The starting design is a 79-residue minibinder that lays its first strand along a loop of a bacterial glutathione peroxidase. All structures and binding outcomes here are computed predictions, not measurements.

Target sequence: MTIFAVDIHALSGGPAEMDRYRGHVVLVVNVASRCGLTPQYAGLQRLADTYADRGLVVLGVPCNQFASQEPGSAAEIEEFCQASYGVTFPLTEKVDVNGPGRHPLYRALVGDGPDIQWNFEKFVVGPDGAVAARFAPQTDPQDEELVAVIEKLLPSGHPATAPDRTEDGPLSRG

Starting binder sequence: GKIKMIMAYGPYIKAGKEQPMLEVEVEAPMEIIEKISKIMMKVDFKDEKKLKRTIRKIEKLAKKNGVKAKITVKTVKMQ

Backbone model:
């Protein structure tokens, strides 16, 4: 079962409507507000901004399982993310990512793989719902390998205007 | 602007074990908070001298930038 079929609520309430992400590349990250890695929110927002028009969705999943570093209510989490980092990418409700209460979202992501190690572990999910890559918590959102996987999976973006010499007409200008 | 943050970081230890954590409470521009975070990620609790150096690096960075940082070592139990 892919992440697109999972039932989960948005942090603000109501269903997150995961099926809307079909055909997008989805970067799923378990997040927390009181972690030494919490400043990664800035890099995650930069990814969301950079690739929004090319079909990347960044999805943050609040989780309190790692040293209780996300203790807040949904409202407190939302206020923190908006006020501190100007987050515009979607956040889900707070869920467990490991153990007997593990949300089906993380069952789909992890499969037979190892448990989530810490806050800010990252999964790149391709447009077909396949998990293409998994990155450790310490991996920066701008890490070259992480970005390369995202780029490989995205539909072609707006090409930079190539040098117009790729075709022999426009009439040459000098 | 300045952002008030409480950040804690430690080595990953197997579930059910107590884990030391370096906790930093600071109000600072995001750029400074990001620099503190990178220093925290290098923490090593197995060597007291290295732990003290990490704490001193954070203190020096905070002082150079005119911010106060409250630094605490605490123990948490991993679930």
């Amino acid at each position: 079962m892919t992440i697109f079929a999972v039932d989960i609520h948005a942090l603000s309430g109501g269903p997150a409507e995961m099926d809307r992400y079909r055909g997008h590349v989805v970067l799923v990250v378990n997040v927390a507000s009181r972690c030494g890695l919490t400043p990664q929110y800035a890099g995650l927002q930069r990814l969301a901004d950079t690739y929004a028009d090319r079909g990347l969705v960044v999805l943050g999943v609040p989780c309190n399982q790692f040293a209780s570093q996300e203790p807040g209510s949904a409202a407190e989490i939302e206020e923190f993310c908006q006020a501190s980092y100007g987050v515009t990418f979607p956040l889900t409700e707070k869920v467990d990512v490991n153990g007997p209460g593990r949300h089906p979202l993380y069952r789909a992501l992890v499969g037979d793989g190892p448990d989530i190690q810490w806050n800010f572990e990252k999964f790149v999910v391709g447009p077909d719902g396949a998990v293409a890559a998994r990155f450790a918590p310490q991996t920066d959102p701008q890490d070259e390998e992480l970005v390369a996987v995202i780029e490989k999976l995205l539909p072609s973006g707006h090409p930079a205007t190539a040098p117009d010499r790729t075709e022999d007409g426009p009439l040459s200008r000098g | 602007g300045k952002i008030k943050m409480i950040m804690a970081y430690g080595p990953y230890i197997k579930a059910g074990k107590e884990q030391p954590m370096l906790e930093v409470e600071v109000e600072a521009p995001m750029e400074i908070i990001e620099k503190i975070s990178k220093i925290m990620m290098k923490v090593d609790f197995k060597d007291e001298k290295k732990l003290k150096r990490t704490i001193r690096k954070i203190e020096k960075l905070a002082k150079k930038n005119g911010v106060k940082a409250k630094i605490t070592v605490k123990t948490v139990k991993m679930q």

The backbone of binder A8 hydrogen-bonds to target Q69 and to the backbone of target R34 and G36. Alongside it, binder M5 rests against target T38 and F80, and binder M7 covers target C35, G36 and P39. Binder Y9 and Y12 both hydrogen-bond to target Q138, while the binder's helix and other strands supply the flanking contacts.

## I3R and I13P

The first mutant changes the binder from I to R at position 3 and I to P at position 13, and is predicted to bind more tightly than the start. On the first strand, R3 keeps the contact with target S84 and adds a hydrogen bond to its backbone. In the following loop, P13 meets target W118, where isoleucine had no stable partner. Either could help, and both enter the working design.

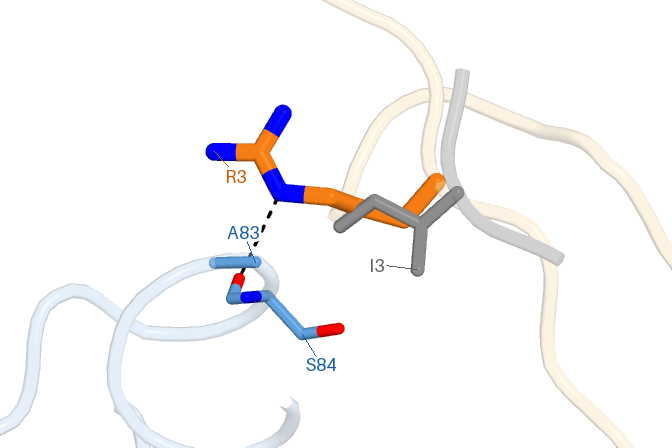
Binder I3R beside target A83 and S84, with the old side chain gray, the new one orange and target residues blue. The close-ups each come from a single predicted structure, whose polar contacts are dashed; the text goes by what most predictions agree on, which may be fewer bonds.

## Y12I

With Y to I at position 12, predicted binding is worse. This loop tyrosine lies against target Q117, W118, P137 and Q138, whereas isoleucine reaches only the glutamines. The smaller, branched side chain seems a poor substitute for a broad ring.

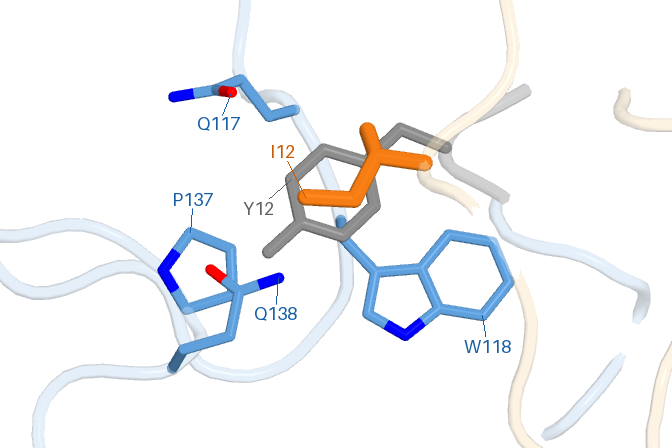
Binder Y12I with target Q117, W118, P137 and Q138.

## I6H and Y9L

For I to H at position 6 with Y to L at position 9, computed binding strength shrinks sharply. The mutant cannot be placed reliably on the target. In the working design, I6 only grazes target S33 to C35, while Y9 contacts target G36 and L37 and hydrogen-bonds to Q138. Leucine cannot make that bond, though either strand mutation could be responsible.

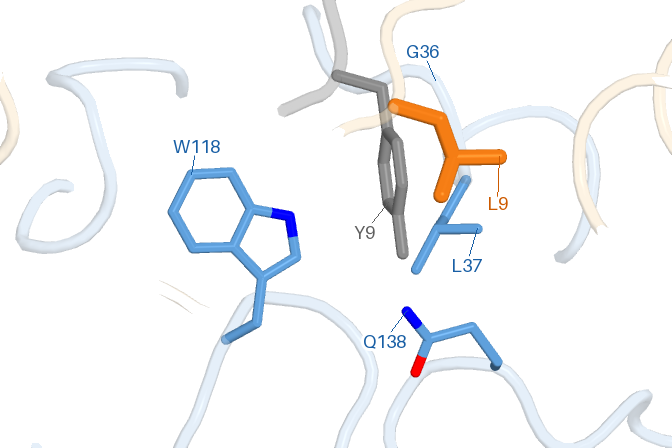
Binder Y9L with target G36, L37, W118 and Q138.

## G10S and E34D

The mutant with G to S at position 10 and E to D at position 34 is expected to bind less strongly. S10 newly brushes target W118, and on the helix D34 keeps a glancing contact with target P39 but loses A42. Binder Y12 also loses its contacts with target Q117, W118 and P137. Replacing glycine may reshape the loop, but the two mutations are not separated here.

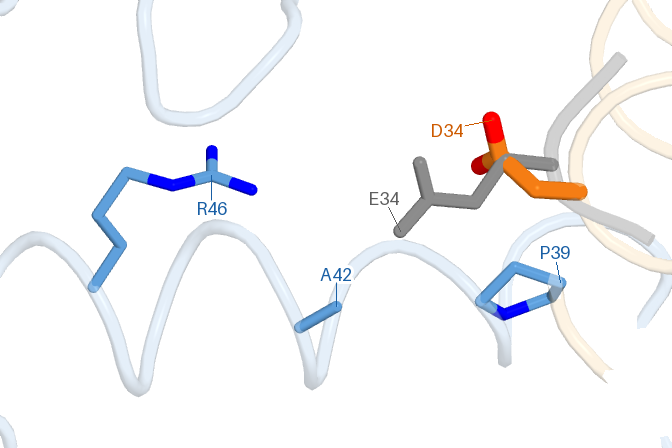
Binder E34D near target P39, A42 and R46.

## R3D and Y12K

Taken together, R to D at position 3 and Y to K at position 12 leave predicted binding far weaker than in the working design. No dependable bound arrangement emerges. Aspartate cannot donate arginine's hydrogen bond to target S84, and lysine lacks the flat face that tyrosine offers target W118 and P137, so both sites could suffer.

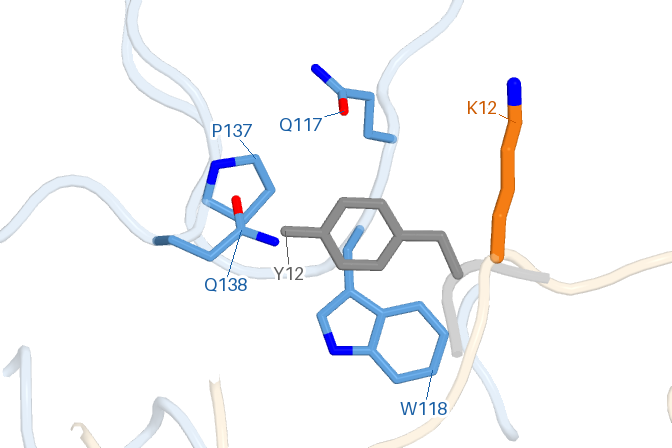
Binder Y12K with target Q117, W118, P137 and Q138.

## M5I and S37Q

With M to I at position 5 and S to Q at position 37, modelled binding is much worse, and the binder's placement becomes uncertain. In the working design, M5 reaches target T38, F80 and Y85, while S37 on the helix sits against target P39 and hydrogen-bonds to the G36 backbone. Isoleucine may lack the reach, or glutamine may crowd a close approach.

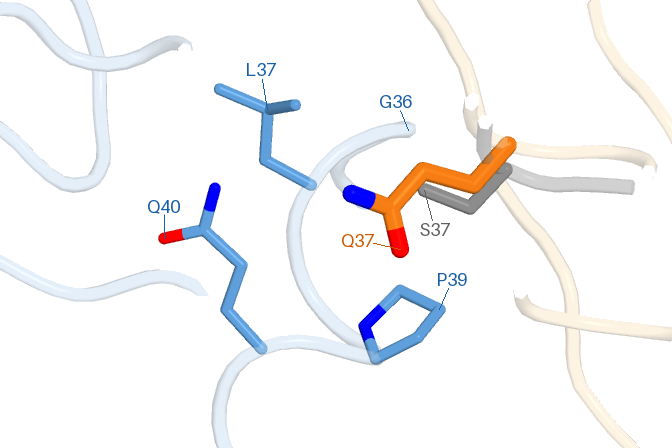
Binder S37Q with target G36, L37, P39 and Q40.

## A8G

For A to G at position 8, the predicted strength of binding grows. The backbone hydrogen bonds to target R34, G36 and Q69 all remain, and binder M21 loses its contact with target W118, so the contacts do not explain the gain. Perhaps removing the methyl group lets the strand settle more comfortably. G8 joins the working design.

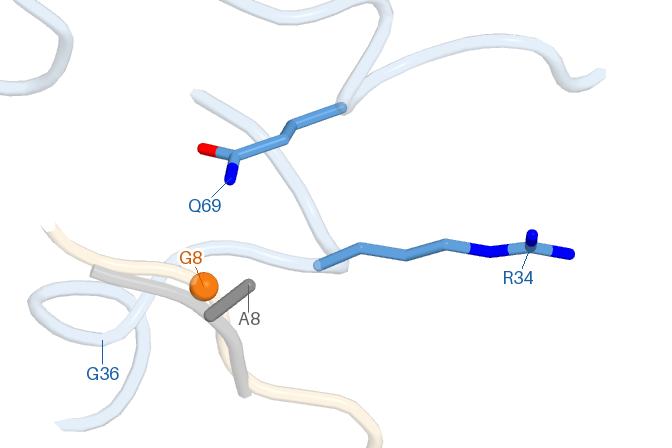
Binder A8G with target R34, G36 and Q69.

## Y9R and E34D

Changing Y to R at position 9 and E to D at position 34 gives a mutant that is predicted to bind far less strongly. It finds no convincing position on the target. E34 only skims target P39 and A42, whereas Y9 lies against target L37 and Q138 and hydrogen-bonds to the latter. Trading that ring for a flexible, charged chain is the likelier cause.

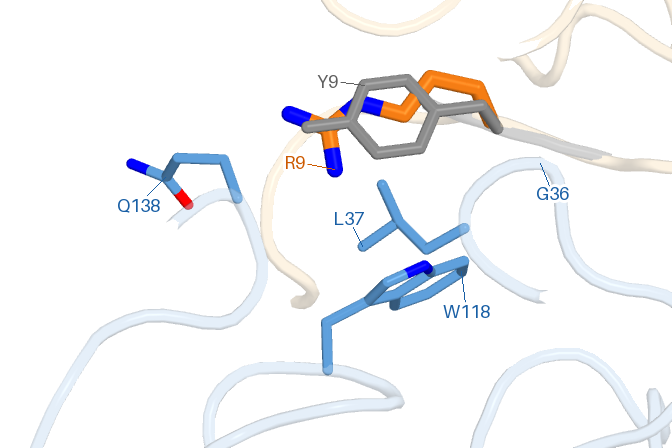
Binder Y9R with target G36, L37, W118 and Q138.

## G8A and P11K

The mutant with G to A at position 8 and P to K at position 11 is expected to bind much less tightly than the working design. Position 8 keeps its hydrogen bonds, binder M21 regains target W118, and neither residue at position 11 holds a target contact. Restoring alanine undoes an earlier gain, and losing proline may also loosen the loop carrying Y12.

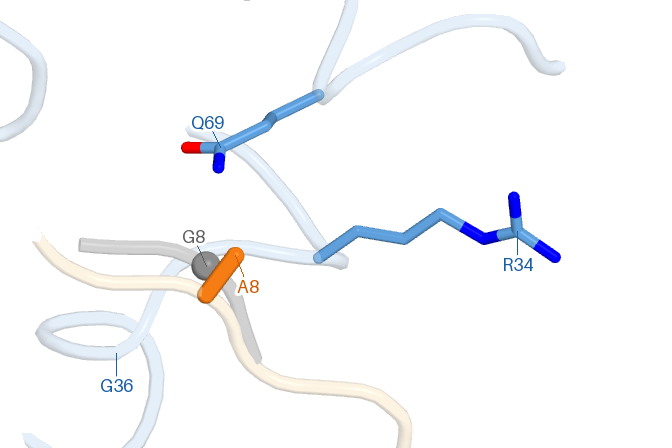
Binder G8A with target R34, G36 and Q69.

## M7Y and Y9D

With M to Y at position 7 and Y to D at position 9, expected binding is far worse. The complex is too uncertain for new contacts to be read. A rigid ring may not fit where methionine follows target C35, G36 and P39, and aspartate would put a charge beside the target's hydrophobic L37.

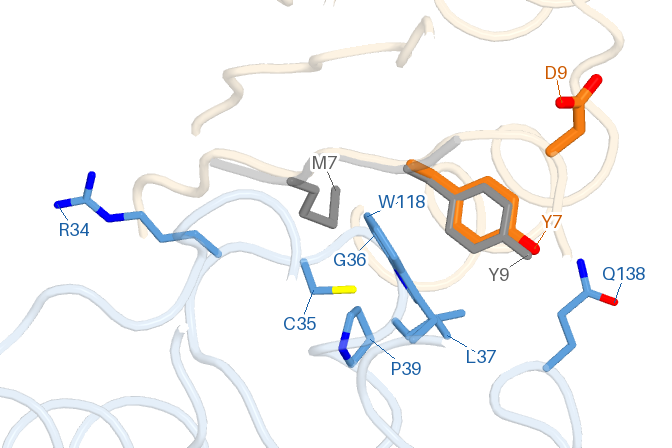
Binder M7Y and Y9D, laid onto the earlier design's pose, with target R34 to L37, P39, W118 and Q138.

## P13T and E34D

For P to T at position 13 with E to D at position 34, computed binding strength grows. Yet T13 gives up proline's contact with target W118, and D34 grazes only target P39, losing A42. Binder Y9 no longer rests against target Q138, though their hydrogen bond survives, and binder Y12 leaves target P137. These losses do not explain the improvement, and neither mutation can be credited alone. Both are carried forward.

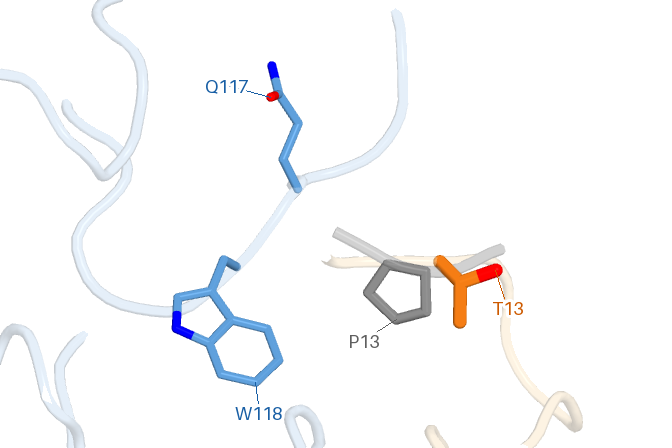
Binder P13T near target Q117 and W118.

## Y12E and M78V

The mutant with Y to E at position 12 and M to V at position 78 is predicted to bind much less strongly. E12 loses tyrosine's hold on target Q117 and W118. On the third strand, M78 nestles against target F66, A67 and W118, but valine merely skims target Q65, A67 and W118. Binder T13 now meets target W118 and hydrogen-bonds to the Q117 backbone, apparently too little to replace the lost nonpolar contact.

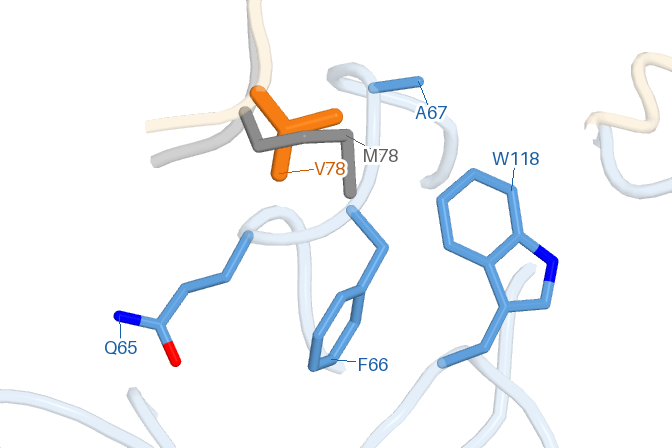
Binder M78V with target Q65, F66, A67 and W118.

## R3I

Taken alone, R to I at position 3 makes modelled binding far weaker than in the working design. Both residues touch target S84, and arginine's earlier hydrogen bond is already absent. The comparison isolates a preference for arginine that the contacts leave unexplained, though its charge or length might matter.

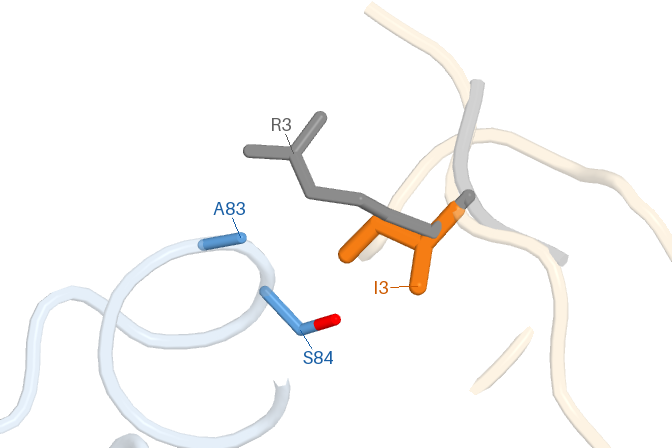
Binder R3I beside target A83 and S84.

## M7H and D34K

With M to H at position 7 and D to K at position 34, predicted binding is much worse, and no trustworthy placement is found. Histidine puts a polar ring where flexible methionine covers target C35, G36 and P39, while lysine reverses a charge at the rim near target P39. Either could contribute.

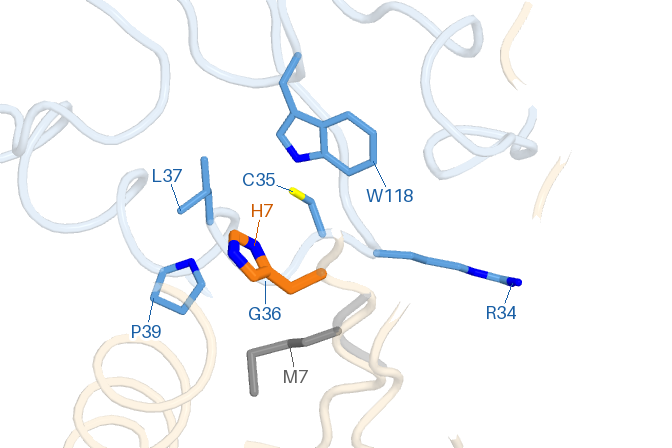
Binder M7H, laid onto the earlier design's pose, with target R34 to L37, P39 and W118.

## Y12L

The mutant with Y to L at position 12 is expected to bind less strongly. Leucine touches target Q117 and W118 just as tyrosine does, so no lost partner accounts for it. Together with the isoleucine result, this suggests that hydrophobicity is not enough, and that the ring or its hydroxyl matters.

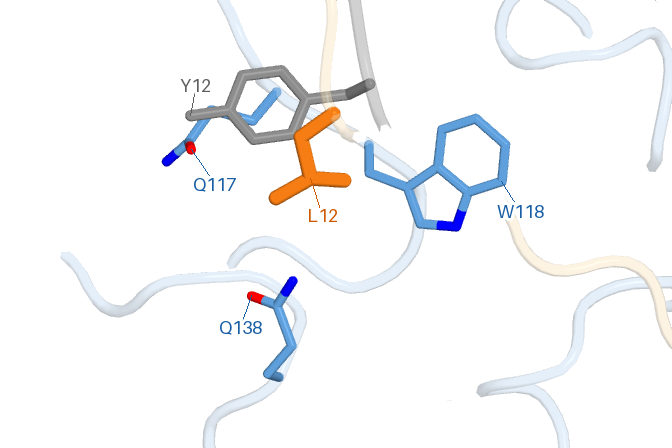
Binder Y12L with target Q117, W118 and Q138.

## What the target favors

The best design carries I3R, A8G, I13T and E34D. It is predicted to bind far better than the start, with a confidently modelled interface.

Final binder sequence: GKRKMIMGYGPYTKAGKEQPMLEVEVEAPMEIIDKISKIMMKVDFKDEKKLKRTIRKIEKLAKKNGVKAKITVKTVKMQ

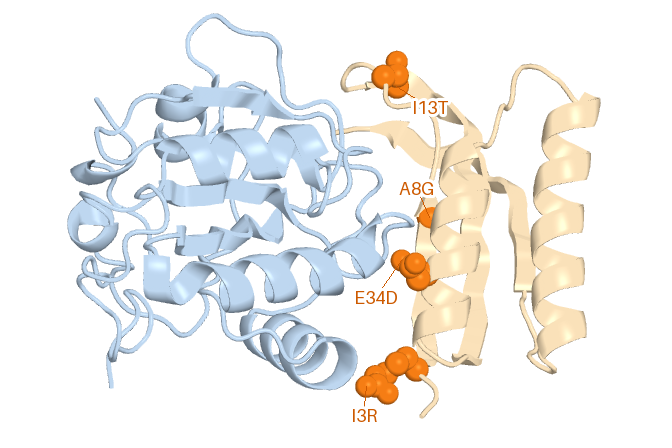
The final complex, with the target pale blue, the binder pale orange and side chains that differ from the start as orange spheres.

The predictions favor a binder strand that pairs with the backbone of target R34 and G36. Single mutations support glycine over alanine at binder position 8, arginine over isoleucine at position 3, and tyrosine over leucine or isoleucine at position 12, facing target Q117 and W118.

Paired mutations argue more tentatively for flexible methionines at binder positions 5, 7 and 78, tyrosine at 9 to span target L37 and Q138, and a small hydrogen-bonding serine at 37. They also support leaving the binder's G10 and P11 in place. The predictions disfavor mutants that replace the interface tyrosines with charged residues, or the methionines with rings or branched side chains, and an extra contact with target W118 is not in itself a sign of improvement.